# Side-chain variants of a minibinder against I-Kappa-B like protein C1

The target is I-Kappa-B like protein C1.

Target sequence: MERQCSTKSQSWCVRTAEDEENNFMMICRKGNVYELMELAPFISVDGHLLHKYDHRGRQCIHMVALYDRKNAIMKIEILVNMGADINARERNTGNSLLHIAVKTKNYELAEWLCREPTVNLGAINYEHHTAYHMAYYLHDEKMKELLITNRAVCDNPEGIKMSEDDISDFSSDN

Starting binder sequence: PTFRVDFEPDASPAARAYLDWLNRAVQARLDRDPGLYSEDRLRRIEAFLARNADFYGRIYERLVNQ

Predicted complex (target, then binder):
Amino acid sequence: MERQCSTKSQSWCVRTAEDEENNFMMICRKGNVYELMELAPFISVDGHLLHKYDHRGRQCIHMVALYDRKNAIMKIEILVNMGADINARERNTGNSLLHIAVKTKNYELAEWLCREPTVNLGAINYEHHTAYHMAYYLHDEKMKELLITNRAVCDNPEGIKMSEDDISDFSSDN
Amino acid sequence: PTFRVDFEPDASPAARAYLDWLNRAVQARLDRDPGLYSEDRLRRIEAFLARNADFYGRIYERLVNQ
Repeated sequence: MERQCSTKSQSWCVRTAEDEENNFMMICRKGNVYELMELAPFISVDGHLLHKYDHRGRQCIHMVALYDRKNAIMKIEILVNMGADINARERNTGNSLLHIAVKTKNYELAEWLCREPTVNLGAINYEHHTAYHMAYYLHDEKMKELLITNRAVCDNPEGIKMSEDDISDFSSDN
Repeated sequence: PTFRVDFEPDASPAARAYLDWLNRAVQARLDRDPGLYSEDRLRRIEAFLARNADFYGRIYERLVNQ
């Protein structure tokens, strides 16, 4: 006599750690905010998934910023409440959430991050760029202005010196 | 097994609505799969939610009012 779970089509009969991880990551990328709120308490008590890197060197907060620009702010608030590190870096690029907001042209997320007092606005990635340098090299004038207005300009990133006379940005134009 | 987060006496309507919904959703899962979570894990989750009900209530209220 053999018995097996007859509910292969029912997601709740599959309880391996890998299945739970895949479901959480899928909700971060594609789920709505209600789905994340439903799952958050179950992840929070065993919160190792919050800091786990995928094969591209991304944690859950990076996935949200990259793939769900509409809900990014609210999902990040939830994840940080669960214990995620708002200052975590992508392992392969060194990019912070603010770099990702610049790269994806998510102005709302960039502005929100600039207002968060615990966010390191001067973080540099492995190309030695801050988010402002990234916006500058992307020729994104709107993002540059947003970052300046919200105090996200770092004039002396590691390995780069800016003089008041040599910078072709707007600080040298006054 | 049962899953129930009790409301604080001063819980907001949004927090109560969220917790009401979550209590029922989790209980439905447990009814289908009683071994889904250990009793100890369920008690820790309930304690976590009791401590964080105001935060989740505020998020829920923002979602409902979108």

Every structure described here, like every gain, loss or lack of change in binding, is a computational estimate rather than a measurement.

1. Q: What does L63F do near the end of the binder's second helix? A: Predicted binding is about the same as for the starting design, which remains the current lead. Leucine and phenylalanine both rest against target V33, Y34 and M74. This hydrophobic patch appears to have room for a ring, but the larger side chain reaches no new partner.

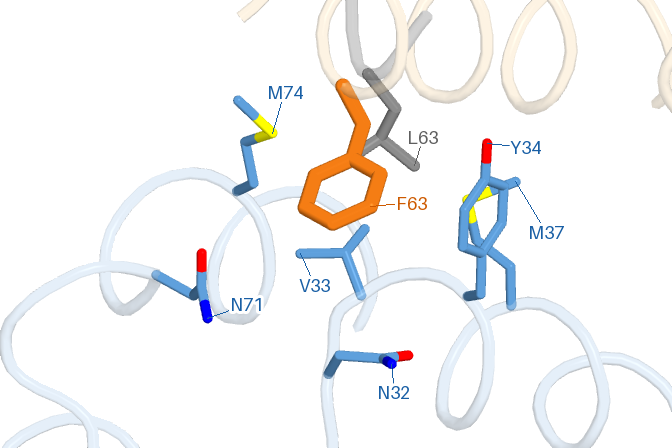
L63F is shown with the old side chain in gray, the new one in orange, and target residues including V33, Y34 and M74 in blue. Only one of the repeated predictions is pictured each time, with dashes for its possible hydrogen bonds; a bond that most other predictions lack is treated as absent in the text.

2. Q: What happens when F48Y adds a hydroxyl to a ring in the second helix? A: The mutation is predicted to boost binding, and this variant becomes the current lead. Tyrosine keeps the contacts that phenylalanine makes with target P41 and S44 and adds a hydrogen bond to S44. The likely advantage is that a polar interaction is gained with no sacrifice of ring packing.

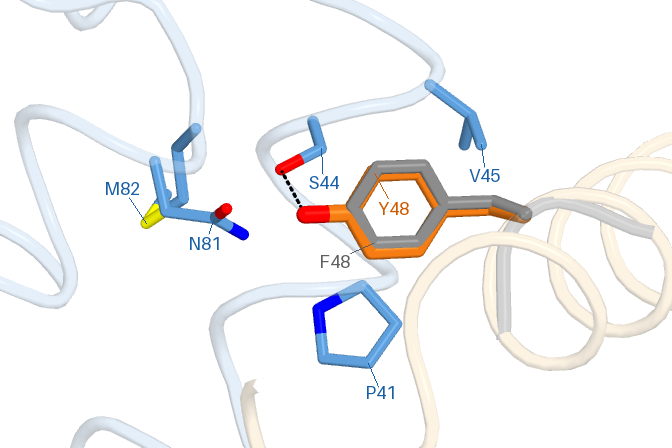
F48Y is shown with target P41, S44, V45 and N81.

3. Q: How does the binder fare with Y60H, farther along the same helix? A: It is predicted to bind worse, so Y60 stays. Tyrosine lies against target Y34 and M37, whereas histidine touches and hydrogen-bonds to Y34 but loses M37. Nearby, binder Y56 gains contact with target I78, and binder I59 loses contact with target E77. The new hydrogen bond apparently cannot repay the hydrophobic coverage lost with a smaller, more polar ring.

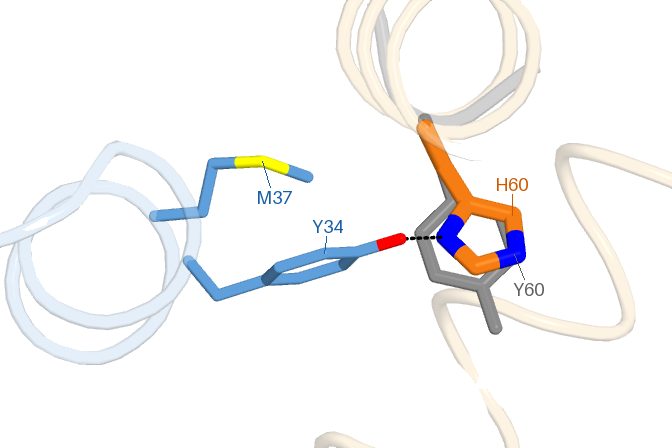
Y60H appears beside target Y34 and M37.

4. Q: What comes of L63M, which puts a more flexible side chain near the binder's C-terminus? A: Predicted affinity hardly moves, and the current lead keeps leucine. Methionine covers the same target residues, V33, Y34 and M74. Elsewhere, binder A25 meets target E38 while binder Y18 stops packing against target M37. With leucine, phenylalanine and methionine all comparable, this patch seems to accept hydrophobic side chains of several shapes.

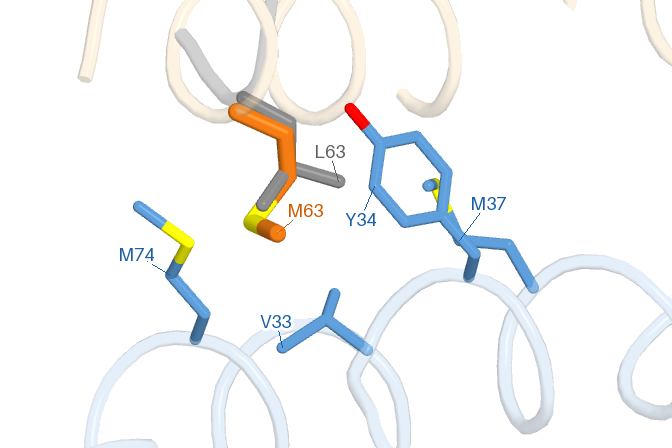
L63M is drawn among target V33, Y34, M37 and M74.

5. Q: Does shortening a side chain in the second helix with L49V matter? A: Predicted binding is stronger, and V49 joins Y48 in the current lead. Both leucine and valine contact target P41, and the only added contact is between binder A25 and target E38. A shorter side chain may let the helices settle differently against the target, but the contacts alone do not explain the gain.

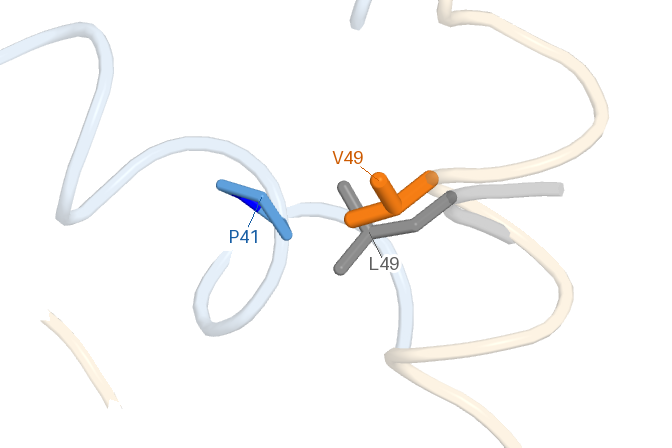
L49V is shown next to target P41.

6. Q: What is the effect of G35D, in the loop between the binder's helices? A: There is no appreciable change in predicted binding, and glycine is retained. Neither residue has a lasting contact with the target, so the added negative charge presumably has no partner to act on.

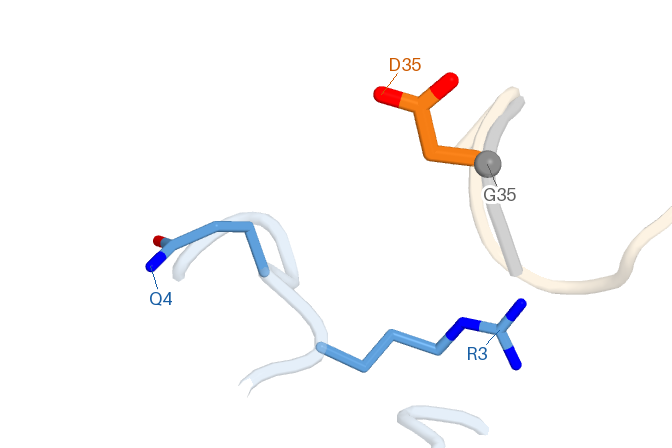
G35D is drawn with target R3 and Q4.

7. Q: What if Y37F removes a hydroxyl from that loop? A: The variant is predicted to bind about as well as the current lead, which keeps Y37. Either ring sits against target F42. This suggests that the contact relies on the aromatic surface and owes little to the hydroxyl.

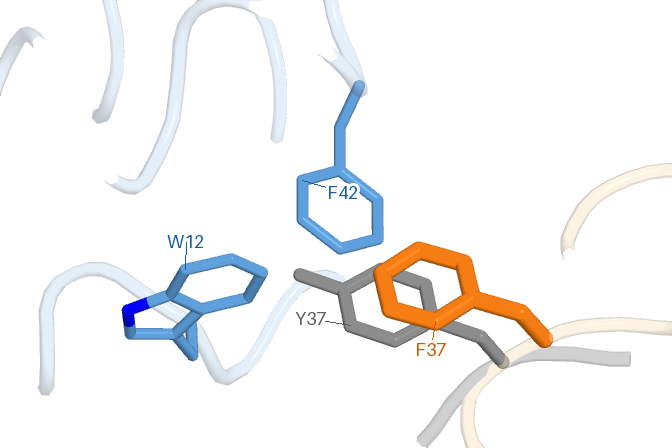
Y37F appears with target W12 and F42.

8. Q: What follows when F55Y adds a hydroxyl in the second helix? A: Predicted affinity falls sharply, and F55 is kept. Phenylalanine nestles against target E77, I78 and N81. Tyrosine still touches N81 and forms a hydrogen bond to the backbone of E77, but its packing with E77 and I78 is gone, and binder I59 also loses E77. Accommodating the hydroxyl probably displaces the ring from a snug site. The same chemical change that is favored at binder position 48, where packing survives, is costly here.

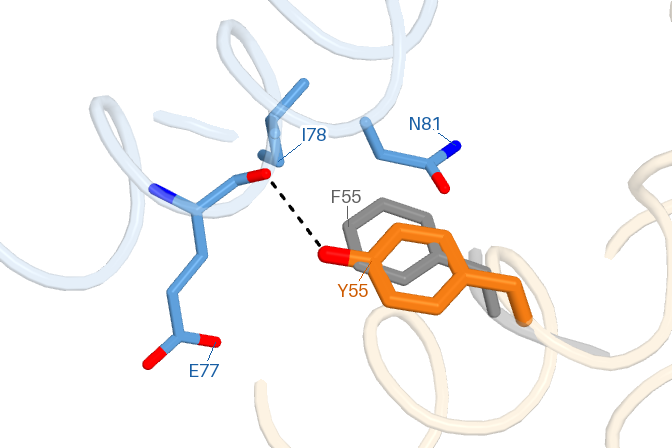
F55Y is shown with target E77, I78 and N81.

9. Q: How does R29Q, which removes a charge from the first helix, affect the design? A: Predicted binding holds steady, and the current lead is unchanged. Arginine's salt bridge with target E38 gives way to a hydrogen bond from glutamine to the same residue. A neutral donor seems to serve this carboxylate about as well as a charged one.

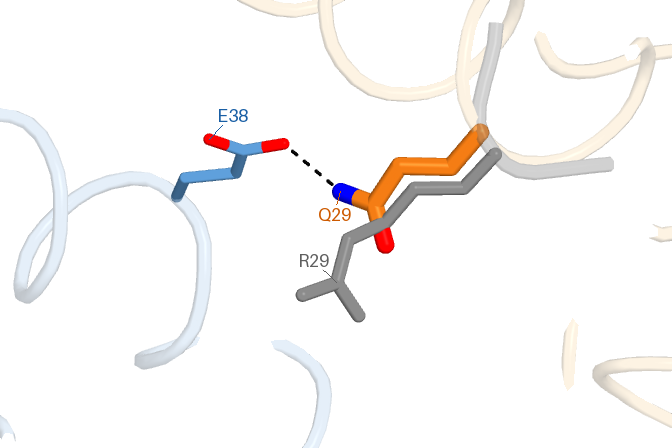
R29Q is drawn beside target E38.

10. Q: What about D33H, in the binder's connecting loop? A: The predicted effect is neutral, so aspartate stays. D33 only grazes target S9 and R15 in this model, and histidine makes no persistent contact. There is apparently little to lose at such a peripheral position.

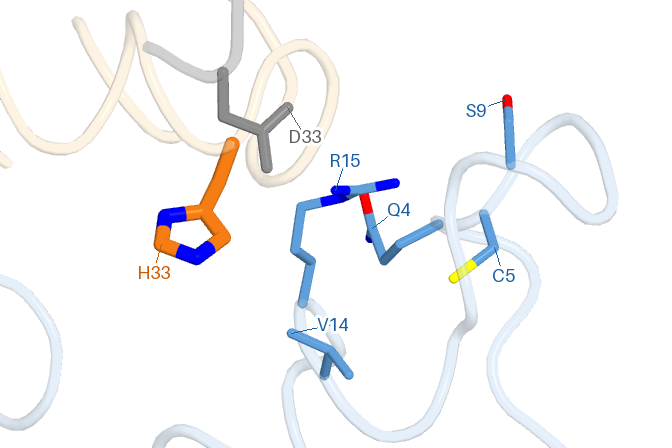
D33H appears with target residues including S9, V14 and R15.

11. Q: What does Y48S do by trading a ring in the second helix for a small polar side chain? A: It is predicted to diminish binding, and tyrosine remains. In the current lead, Y48 leans on target P41 and S44 and hydrogen-bonds to both S44 and N81. Serine preserves only the hydrogen bond to S44. A hydroxyl alone therefore seems insufficient: the ring probably supplies both the packing surface and the reach toward N81.

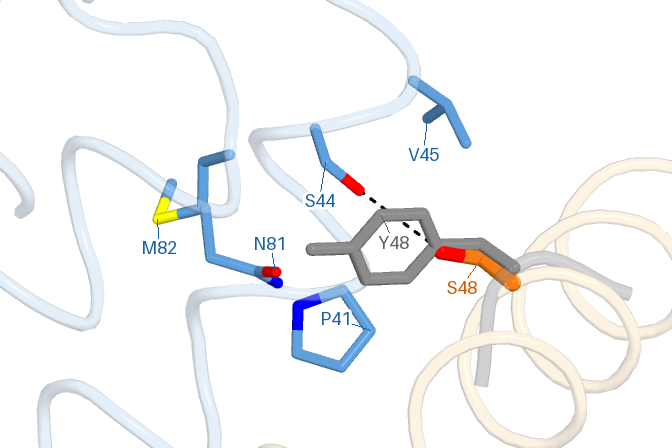
Y48S is shown among target P41, S44, V45 and N81.

12. Q: How does the connecting loop respond to the extra bulk of L36W? A: Predicted affinity is essentially level, and the mutation is not carried forward. Leucine touches target R15, while tryptophan spreads over V14 as well. Meanwhile, the salt bridge between binder R29 and target E38 disappears. The gain and loss may offset each other, or both may be minor.

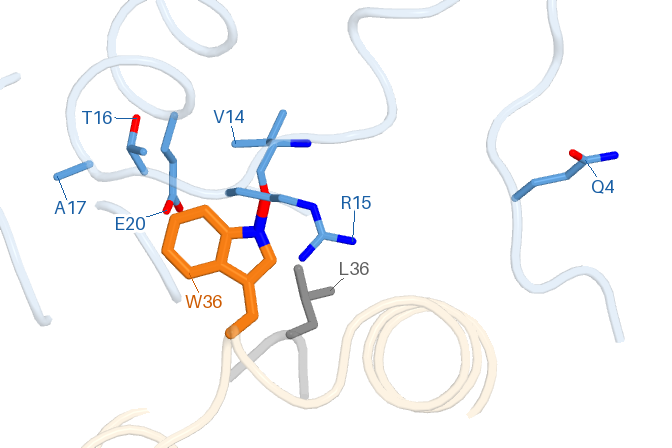
L36W is drawn with target residues including V14, R15 and E20.

13. Q: Does taking a hydroxyl off the first helix with Y18F make a difference? A: Predicted binding is much the same, so the current lead retains Y18. Tyrosine rests against target M37, which phenylalanine only brushes. Loosening this contact seems to cost little, perhaps because other binder residues also cover M37.

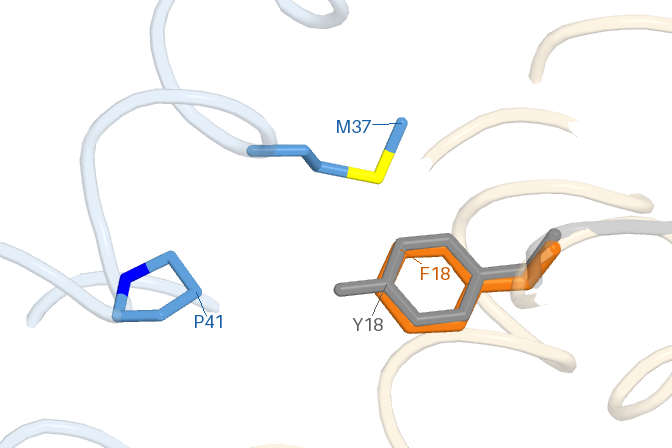
Y18F appears alongside target M37 and P41.

14. Q: What results from I45S, a switch from hydrophobic to polar in the second helix? A: Predicted affinity rises, and the variant becomes the current lead, carrying S45 with Y48 and V49. Isoleucine contacts target P41, F42 and V45. Serine gives up V45, keeps the other contacts and hydrogen-bonds to the backbone of P41. Binder F3, R41 and L42 now close around target F42, although binder A25 loses its packing with target E38. The small side chain plausibly allows a closer fit around F42 while its hydroxyl satisfies a backbone carbonyl.

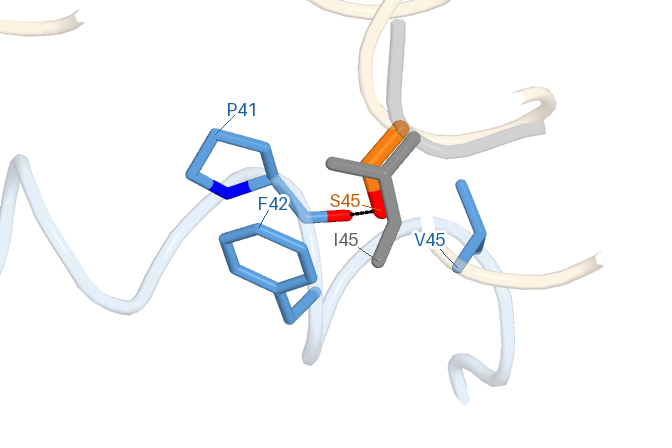
I45S is shown with target P41, F42 and V45.

15. Q: What happens when A25N places an amide on the first helix? A: The design is predicted to bind neither better nor worse, and alanine stays. Both side chains make only glancing contact with target E38. Asparagine can donate hydrogen bonds to a carboxylate, but none appears here, perhaps because the geometry is unsuitable.

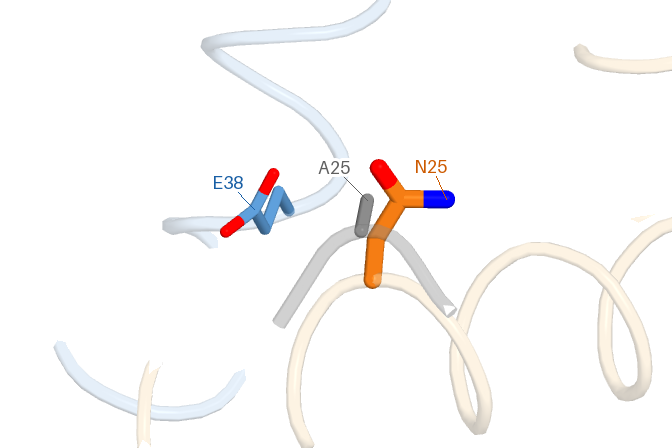
A25N is drawn near target E38.

16. Q: How does Y37W, which enlarges a ring in the connecting loop, compare with the current lead? A: The two are about equal in predicted binding, so Y37 is kept. Tryptophan meets target F42 as tyrosine does, and binder A25 regains its packing with target E38. Together with Y37F, this suggests that any of these aromatic side chains can serve beside F42.

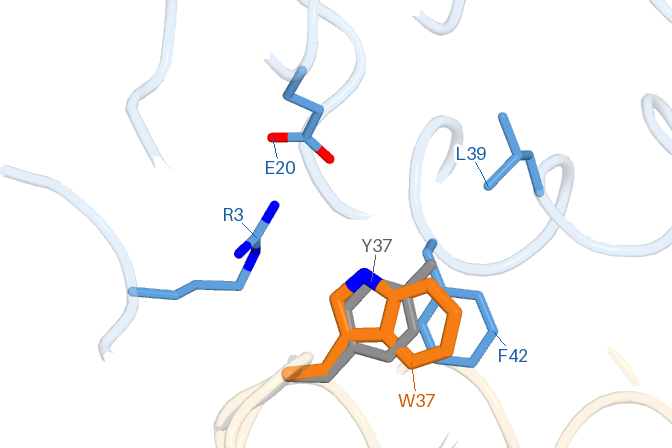
Y37W appears with target E20, L39 and F42.

17. Q: What is the consequence of W21F, a smaller ring on the first helix? A: Predicted affinity changes little, and tryptophan remains. W21 spans target Y34, M37 and E38, whereas phenylalanine reaches only Y34. Binder A25 picks up contact with E38, which might compensate in part, though the contacts do not fully explain why the smaller footprint is tolerated.

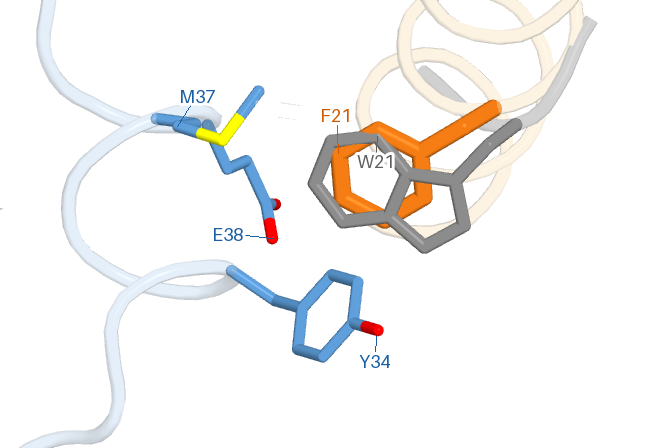
W21F is shown beside target Y34, M37 and E38.

18. Q: What does the loop mutation G35D do now that the binder carries S45? A: Once again predicted binding is largely unaffected, and the current lead keeps glycine. Neither glycine nor aspartate engages the target consistently, so this position seems to lie outside the interface in both backgrounds.

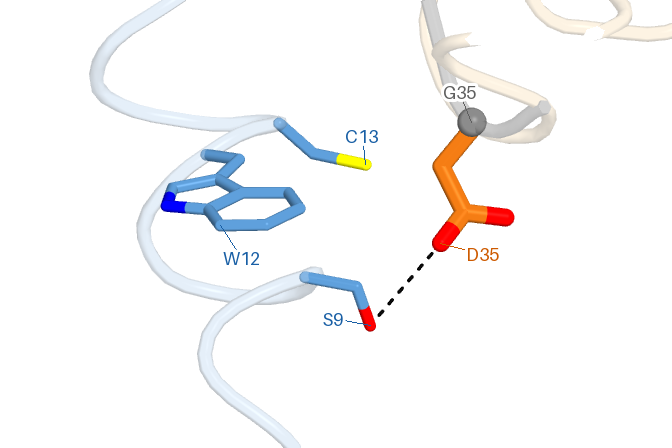
G35D is drawn with target S9, W12 and C13.

19. Q: What if D33Y exchanges an acid in the connecting loop for an aromatic ring? A: The variant is predicted to bind comparably, and D33 stays. In the current lead, aspartate forms a salt bridge with target R15, while tyrosine finds no stable partner. The bridge appears to be worth little, as is often true of charge pairs between exposed loops.

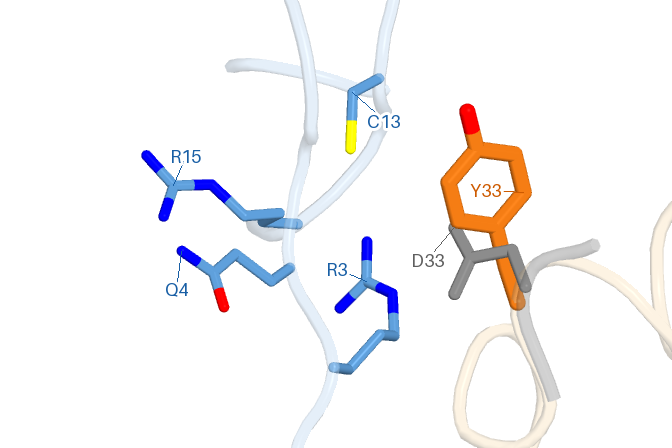
D33Y appears with target R3, Q4, C13 and R15.

The best design overall combines I45S, Y48 from F48Y, and L49V. It is predicted to bind far better than the starting design, and its interface is modelled with confidence.

Final binder sequence: PTFRVDFEPDASPAARAYLDWLNRAVQARLDRDPGLYSEDRLRRSEAYVARNADFYGRIYERLVNQ

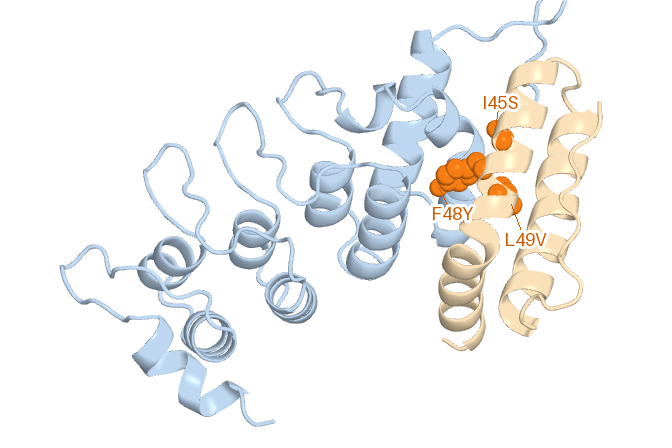
The whole final complex is shown with the target in pale blue, the binder in pale orange, and the side chains changed by I45S, F48Y and L49V as orange spheres.

What does this target want from a binder? The predictions favor a second helix fitted closely to target P41, F42 and S44. On the binder, that means a small hydrogen-bond donor at position 45, valine over leucine at 49, and tyrosine at 48, where ring and hydroxyl both seem to count. Farther along, they favor phenylalanine at 55 against target E77, I78 and N81, and tyrosine at 60 across target Y34 and M37. Binder Y56 and I59 add hydrophobic contact, while binder R41, R44 and R62 form salt bridges with the target's acidic residues, although no variant tests these positions.

The predictions allow more freedom at binder position 63, which accepts several hydrophobic side chains, and at 18, 21 and 37, which accept alternative rings. They show no benefit from the changes in bulk or charge at 25, 29, 33, 35 and 36. What they disfavor is serine at 48, histidine at 60 and, above all, tyrosine at 55. Each of these makes a hydrogen bond to the target but gives up packing supplied by the aromatic ring it replaces.